The binder covers a mostly helical surface of a GA-like domain-containing protein from Staphylococcus, along with a loop between the helices. It is a 72-residue minibinder that meets this surface with two helices of its own.

Target sequence: NGVLDTEQLSEATQAVTNAEQAKTAVDTKLAEVTSDGLVTPDEKSEVDALIQALESAKQTAKEKLNSVPSGTIGKD

Starting binder sequence: SDDDWKKRLIEAKEKLKKQIEELEKRRGRGSDEDDENRENMIEILKLIDKLIDIQAEFMEIKKIFKKIKKES

A model of the two together, with the target as the first chain:
């Protein structure tokens, strides 16, 4: 009950790692798509899908971090 | 690096705006590919705006994560 759980920390770590990987994929694809002045329908769809994946991974990381019990987290 | 991520997004946005301006200057009648290209570029521009918001929130999430790691 409110004690920091090693599994919760591990799950949060993995969620942040997954979000970092999704960010890298978006970053790479956006650079490719903006490189030559042509954006095809397939490229547009792929960028959109990768950004949706990043948003989902970010939300998962946020939820995992919010589940970690600590009195000092998020306090200003 | 993460510090440069927002800068790269802004640079991509400005680059794309210039490409859209160039397409709009052509006024090529019967250039369906230019119209489709411009529309796709505009959609990417909207996606970059969304991505800037995601980037800001993700940076806050990483700060919280680092604090938890120190306290664990």
């Amino acid at each position: 009950n409110g004690v920091l759980d090693t599994e919760q920390l591990s799950e949060a770590t993995q969620a942040v790692t997954n979000a970092e990987q999704a960010k890298t994929a978006v970053d790479t694809k956006l650079a490719e798509v903006t490189s030559d002045g042509l954006v095809t329908p397939d490229e547009k769809s792929e960028v959109d899908a990768l950004i949706q994946a990043l948003e989902s991974a970010k939300q998962t990381a946020k939820e995992k971090l919010n589940s970690v019990p600590s009195g000092t987290i998020g306090k200003d | 690096s993460d510090d440069d991520w927002k800068k790269r997004l802004i640079e991509a946005k400005e680059k794309l705006k210039k490409q859209i301006e160039e397409l709009e200057k052509r006024r090529g009648r019967g250039s369906d590919e230019d119209d489709e290209n411009r529309e796709n570029m505009i959609e990417i521009l909207k996606l970059i705006d969304k991505l800037i918001d995601i980037q800001a929130e993700f940076m806050e999430i990483k700060k919280i994560f680092k604090k938890i790691k120190k306290e664990s």

All structures and binding effects here are predictions, and none has been measured. Each mutant is made from and compared with the current lead, initially the starting binder.

## Mutant 1

Problem: Binder N37 hydrogen-bonds to the target's loop backbone at G37 and V39, and binder K62 forms a salt bridge with target E20. What follows from N37S and K62I?

Solution: By the model, this mutant is far less likely to bind. No reliable pose emerges. Serine shortens the reach to the loop and isoleucine cannot form a salt bridge, so either could be responsible.

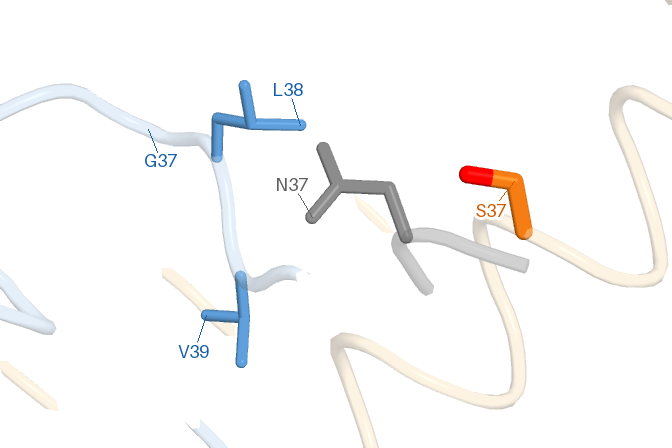
N37S laid onto the earlier pose beside target G37, L38 and V39, with the old side chain gray, the new one orange and target residues blue. In every panel, a dashed line is a polar contact in that particular model; the text goes by what most predictions agree on, which may be fewer bonds.

## Mutant 2

Problem: Binder L47 rests on target D48 and I51, while binder I64 grazes target L65 and I73. How do L47H and I64W fare?

Solution: Predicted binding is about unchanged. H47 keeps leucine's partners and adds target V47, and W64 lies against target L65, N66 and G74. The added contact brings no evident benefit.

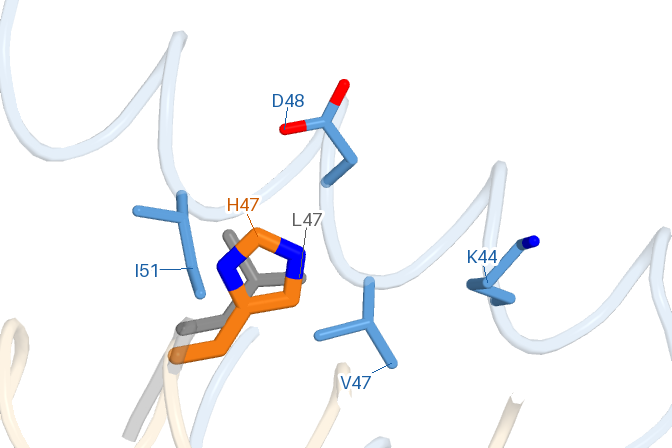
L47H with target K44, V47, D48 and I51.

## Mutant 3

Problem: Binder E36 touches target P41, and binder F65 sits on target T13, V16 and L65. Do E36H and F65L matter?

Solution: The model finds binding about as likely as before. H36 loses the proline contact, while leucine keeps the ring's partners, suggesting that this patch needs no aromatic group. The starting binder remains the current lead.

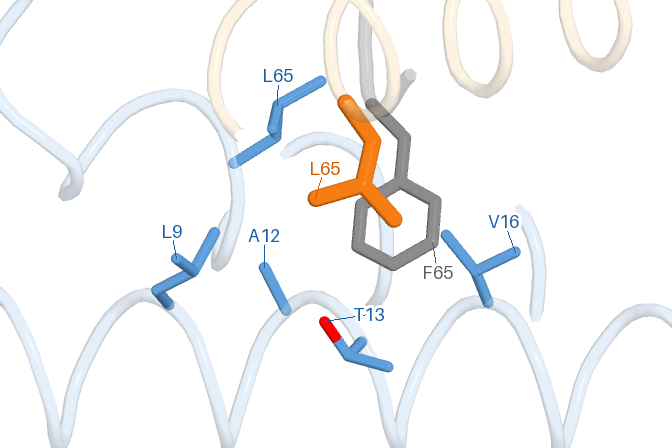
F65L with target L9, A12, T13, V16 and L65.

## Mutant 4

Problem: Binder A12 has no consistent target contact, and binder F65 covers target T13, V16 and L65. What does pairing A12K with F65L do?

Solution: This mutant is more likely to bind, by the model, and becomes the current lead. K12 lies against target L30 and T34 and hydrogen-bonds to T34, while binder L65 adds target A12. Since F65L appeared in a neutral pair, lysine's longer reach is the likelier cause, though neither mutation is tested alone.

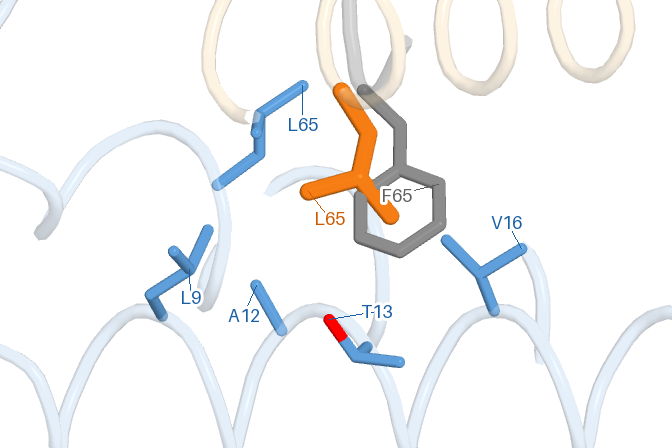
F65L beside target L9, A12, T13, V16 and L65.

## Mutant 5

Problem: Binder E43 leans on target K44, and binder E60 makes no lasting contact. What is the effect of E43R and E60H?

Solution: The model rates binding less likely, even though R43 forms a salt bridge with target D48. H60 stays off the target. Placing a positive charge beside target K44 may cost more than the bridge returns, but E60H could also contribute.

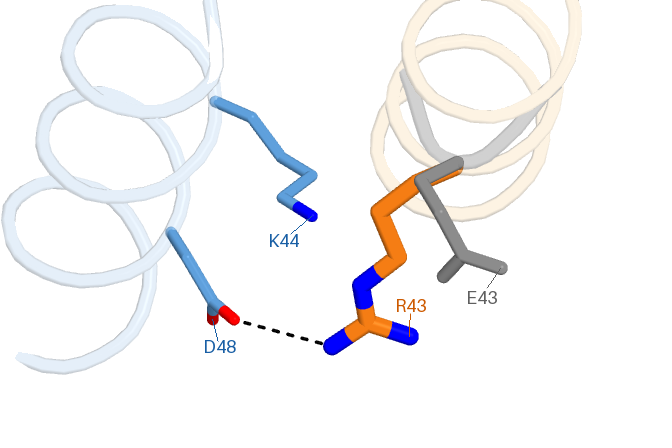
E43R with target K44 and D48.

## Mutant 6

Problem: Binder E57 forms salt bridges with target K58 and K62, and binder F58 contacts target V16, A19, E20, K23 and K58. What happens with E57A and F58D?

Solution: Binding becomes far less likely in the model, which cannot place the binder with confidence. Alanine gives up the charge pairing, and aspartate replaces a broad nonpolar ring with an acid near target E20. Both plausibly hurt.

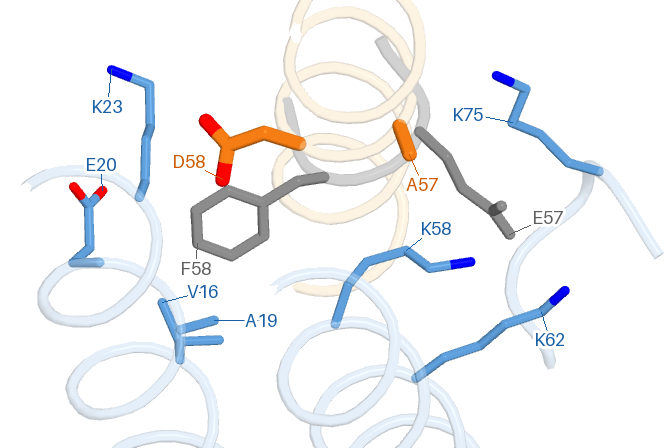
F58D and E57A laid onto the earlier pose, near target V16, A19, E20, K23, K58 and K62.

## Mutant 7

Problem: Binder E43 touches target K44, and binder I54 lies along target L54, E55 and K58. How does the binder respond to E43I and I54T?

Solution: It is about equally likely to bind, by the model. I43 still touches target K44, so an acid seems unnecessary there. T54 loses target K58 but hydrogen-bonds to E55, perhaps offsetting the loss of binder K50's salt bridge to that residue.

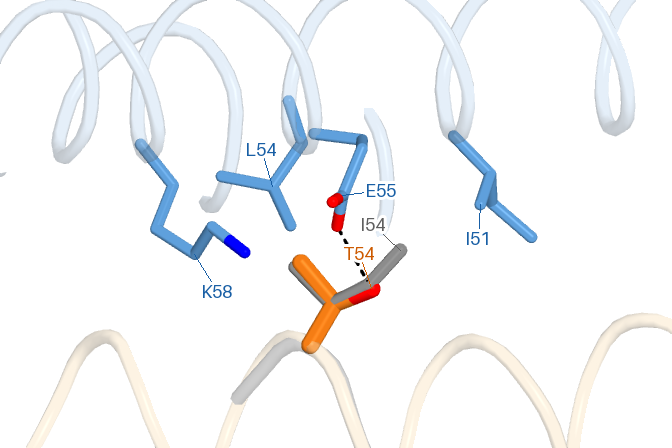
I54T with target I51, L54, E55 and K58.

## Mutant 8

Problem: Binder L9 brushes target L30. Binder N40 hydrogen-bonds to the backbone of target V39 and touches K44. What do L9M and N40S bring?

Solution: The modelled chance of binding falls sharply. M9 makes no stable contact, and S40 touches target V39 and T40 without the backbone bond. Binder N37 also loses its bond to target G37. A loosened hold on the loop is a likely explanation, although L9M may share the blame.

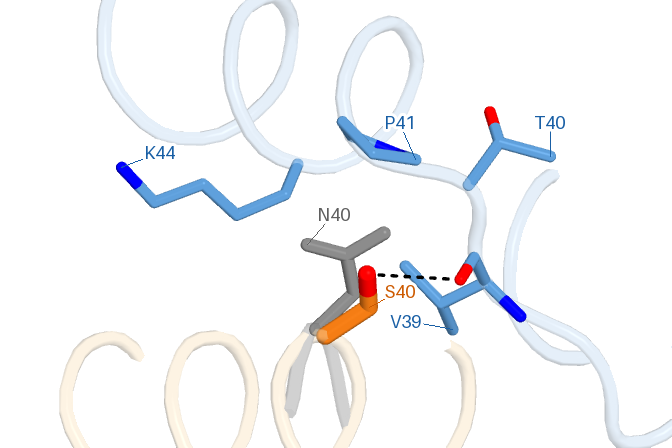
N40S with target V39, T40, P41 and K44.

## Mutant 9

Problem: Binder L65 covers target A12, T13, V16 and L65, while binder K69 touches target L9 and hydrogen-bonds to T13. Do L65V and K69E shift the prediction?

Solution: Binding is about as likely as for the current lead, by the model. Valine loses only target T13, and E69 reproduces lysine's contacts. The sign of the charge appears unimportant at binder position 69.

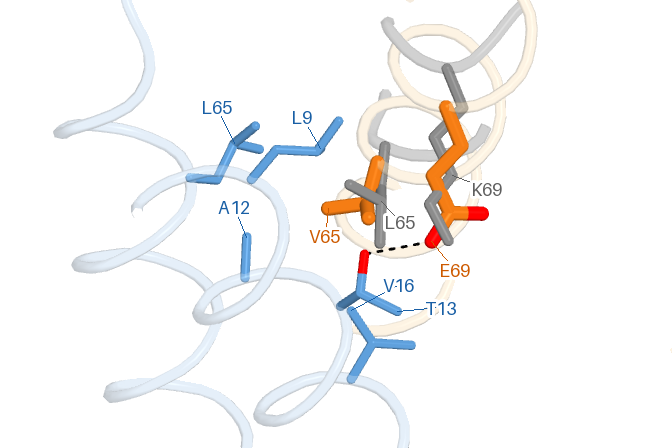
L65V and K69E with target L9, A12, T13, V16 and L65.

## Mutant 10

Problem: Binder Q19 only skims target G37, and binder Q55 touches target K23 and hydrogen-bonds to D27. What comes of Q19F and Q55T?

Solution: By the model, the mutant is more likely to bind, and both mutations enter the current lead. F19 spreads over target S35, D36 and G37, and binder K15 now reaches S35. T55 keeps target K23 but loses the D27 bond. A flat ring may suit the exposed backbone around glycine, though the two mutations' effects cannot be separated.

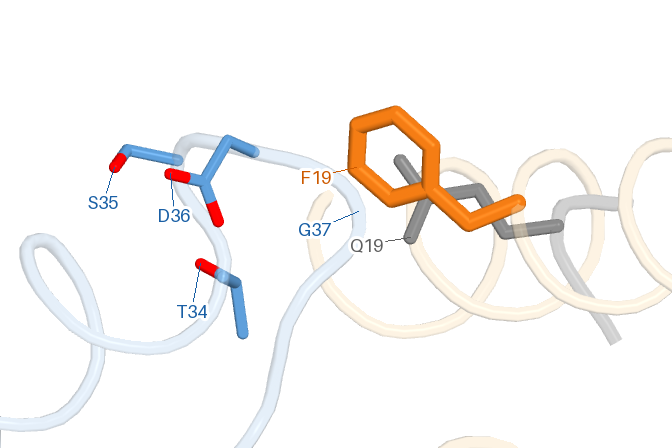
Q19F with target T34, S35, D36 and G37.

## Mutant 11

Problem: Binder N40 bonds to the backbone of target V39, and binder L65 sits on target A12, T13, V16 and L65. How do N40F and L65Y fare?

Solution: This mutant is far less likely to bind, by the model, and has no dependable pose. Phenylalanine's side chain cannot make the loop hydrogen bond. The starting binder accommodated a ring at position 65, so any harm from tyrosine may involve its hydroxyl.

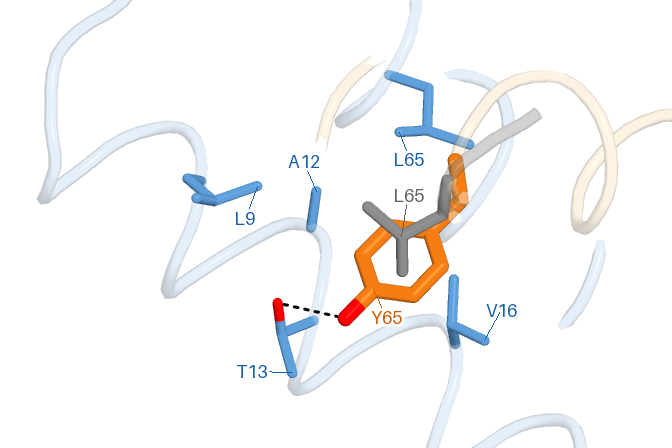
L65Y with target L9, A12, T13, V16 and L65.

## Mutant 12

Problem: In the current lead, binder K12 rests on target L30 and A31, and binder S72 grazes target L9. What do K12E and S72L change?

Solution: The predicted likelihood of binding holds about level. E12 trades lysine's packing for a hydrogen bond to target T34, and L72 reaches target L4. Position 12 may depend more on reach than on charge.

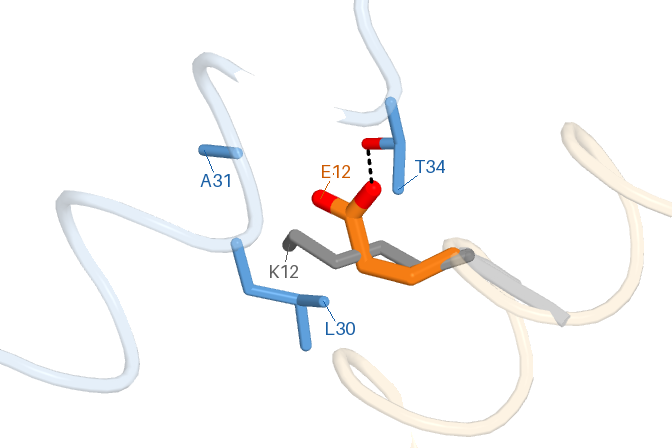
K12E with target L30, A31 and T34.

## Mutant 13

Problem: Binder L16 presses on target T34, and binder I68 on target I73. What is the result of L16N and I68V?

Solution: The model makes binding far less likely. N16 leaves the target, V68 of the binder keeps only glancing contacts, and binder K12 and K15 lose their hold. A polar residue at 16 may unseat the first helix, while the shorter valine may weaken the far end of the interface.

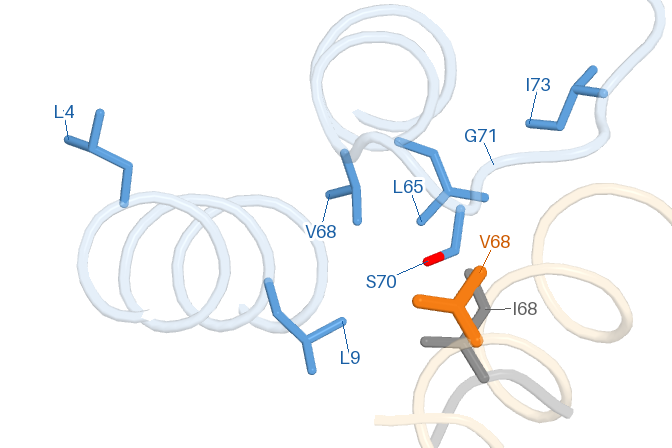
I68V with target L4, L9, L65, V68, S70, G71 and I73.

## Mutant 14

Problem: Binder L9 lightly touches target L30, and binder N37 bonds to the backbone of target G37 and V39. What follows from L9E and N37S?

Solution: Predicted binding drops steeply. E9 has no regular contact. S37 keeps the bond to target V39 but loses G37, and binder K15 and F19 slip off target S35. Both N37S mutants do poorly, suggesting that asparagine's reach matters, but so do both mutants that replace binder L9.

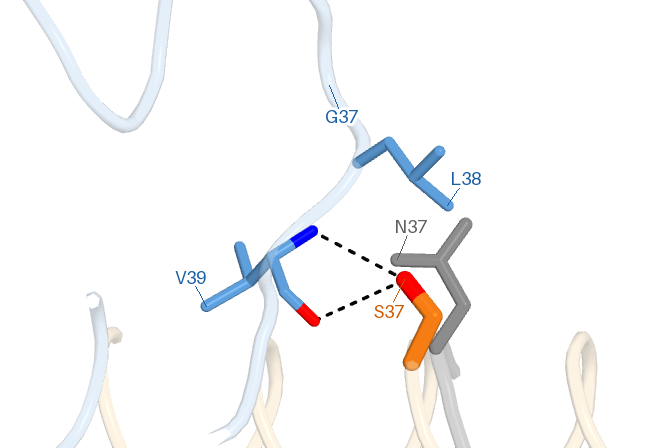
N37S with target G37, L38 and V39.

## Mutant 15

Problem: Binder L16 contacts target T34, and binder F19 covers target S35, D36 and G37. What happens with L16I and F19K?

Solution: The mutant is much less likely to bind, according to the model. Neither new residue holds the target, and binder K12 and K15 lose contacts too. Isoleucine's different branching may fit poorly, and flexible lysine lacks the ring's flat face.

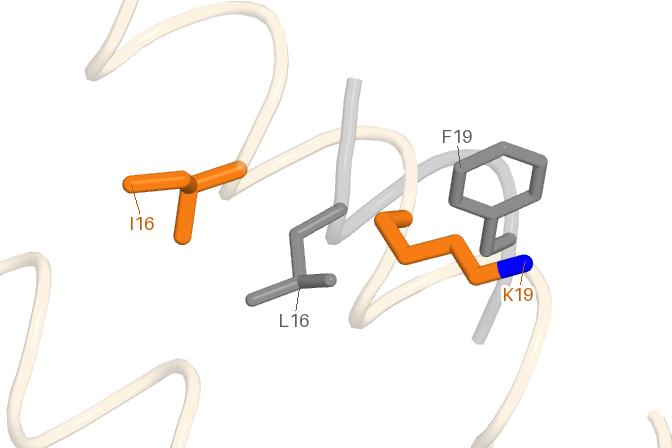
F19K and L16I, with the old binder laid onto the new pose and no target residue near enough to draw.

## Mutant 16

Problem: Binder L47 lies on target D48 and I51, while binder K62 touches target V16 and pairs with E20. How do L47H and K62R fare?

Solution: Binding is far less likely, by the model. H47 touches target V47 and I51, and R62 keeps the salt bridge but swaps target V16 for a hydrogen bond to T17. Binder K12 and K15 lose contacts. L47H was tolerated in an earlier background, so suspicion falls on the bulkier arginine, which may shift the binder.

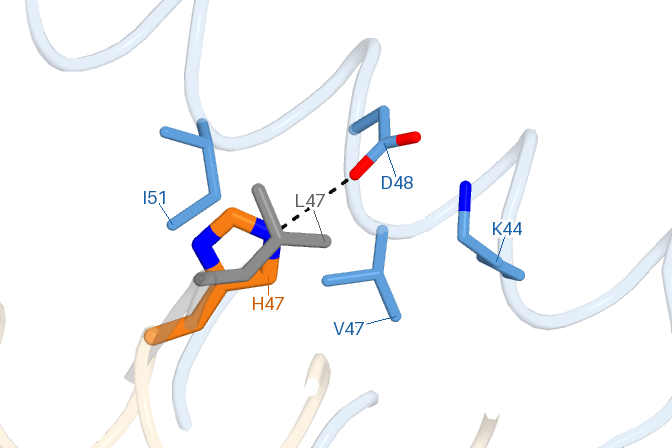
L47H with target K44, V47, D48 and I51.

## Mutant 17

Problem: Binder E57 forms salt bridges with target K58 and K62, and binder I61 nestles against the same lysines. What do E57K and I61V do?

Solution: By the model, binding is far less likely, and no trustworthy pose is found. K57 probably repels the target lysines, and valine offers less surface to pack against them. The earlier E57A mutant also points to a need for the acid, though it too carries another mutation.

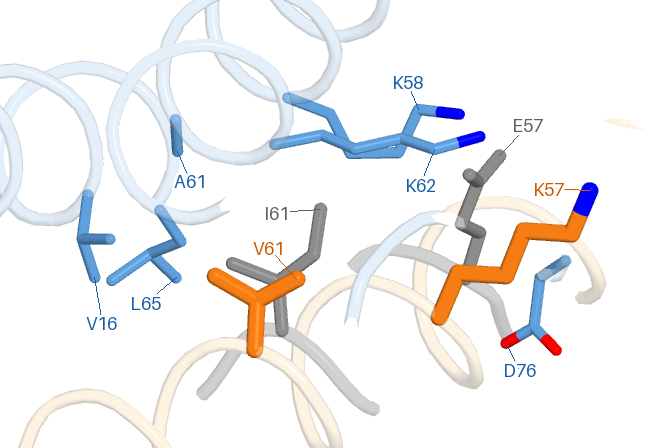
I61V and E57K with target V16, K58, A61, K62, L65 and D76.

## Mutant 18

Problem: Binder K50 forms a salt bridge with target E55, and binder I61 touches target K58 and K62. What is the effect of K50H and I61F?

Solution: The model judges this mutant far less likely to bind. H50 hydrogen-bonds to target E55, and F61 adds target V16, A61, L65 and I73, but binder K12 and K15 lose contacts. Mutant 7 lost the same salt bridge without evident cost, so the larger ring may be tilting the binder.

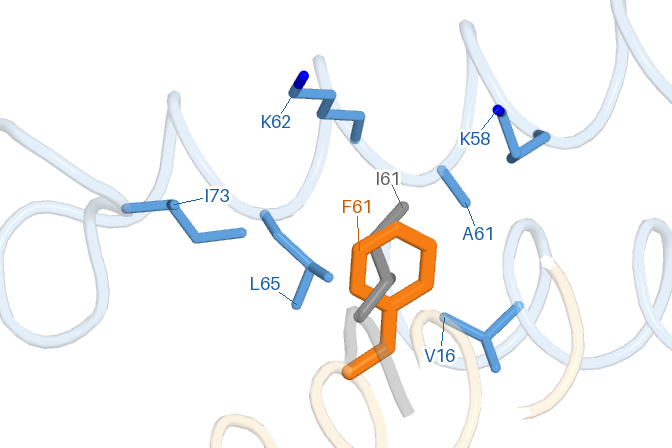
I61F with target V16, K58, A61, K62, L65 and I73.

## What the target wants

The best design is mutant 10, carrying A12K, Q19F, Q55T and F65L. By the model, it is more likely to bind than the starting binder.

Final binder sequence: SDDDWKKRLIEKKEKLKKFIEELEKRRGRGSDEDDENRENMIEILKLIDKLIDITAEFMEIKKILKKIKKES

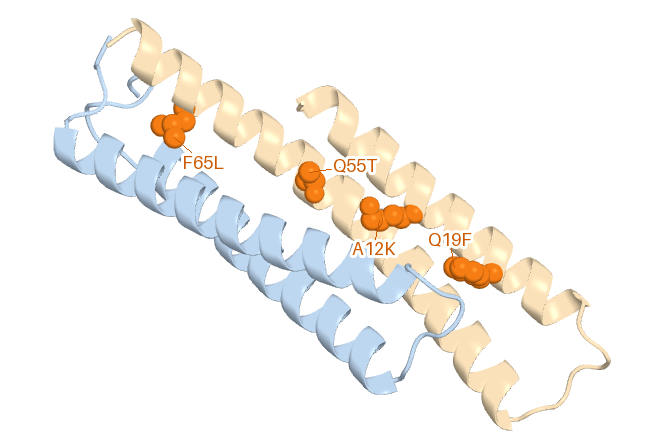
The final complex, with the target pale blue, the binder pale orange and side chains that differ from the start as orange spheres.

Because mutations come in pairs, preferences at single positions are inferences. Around the target's loop, the predictions favor binder N37 and N40 for backbone hydrogen bonds, F19 over target S35 to G37, L16 on target T34, and a long side chain at binder position 12.

Along the target's helices, they favor the ring of binder F58 near target V16 and A19, a moderately sized nonpolar binder I61, and an aliphatic residue at binder position 65. Binder E57 suits target K58 and K62, and binder K62 suits target E20. Binder I44, I48 and L51 provide nonpolar packing throughout but are never varied, while binder positions 54, 64 and 69 appear tolerant.

The predictions disfavor replacing the loop-binding asparagines or binder L9 and L16, putting positive charge opposite target lysines, and adding bulk at binder positions 61 and 62. Extra local contacts are not expected to help if the first helix loses its hold on the target.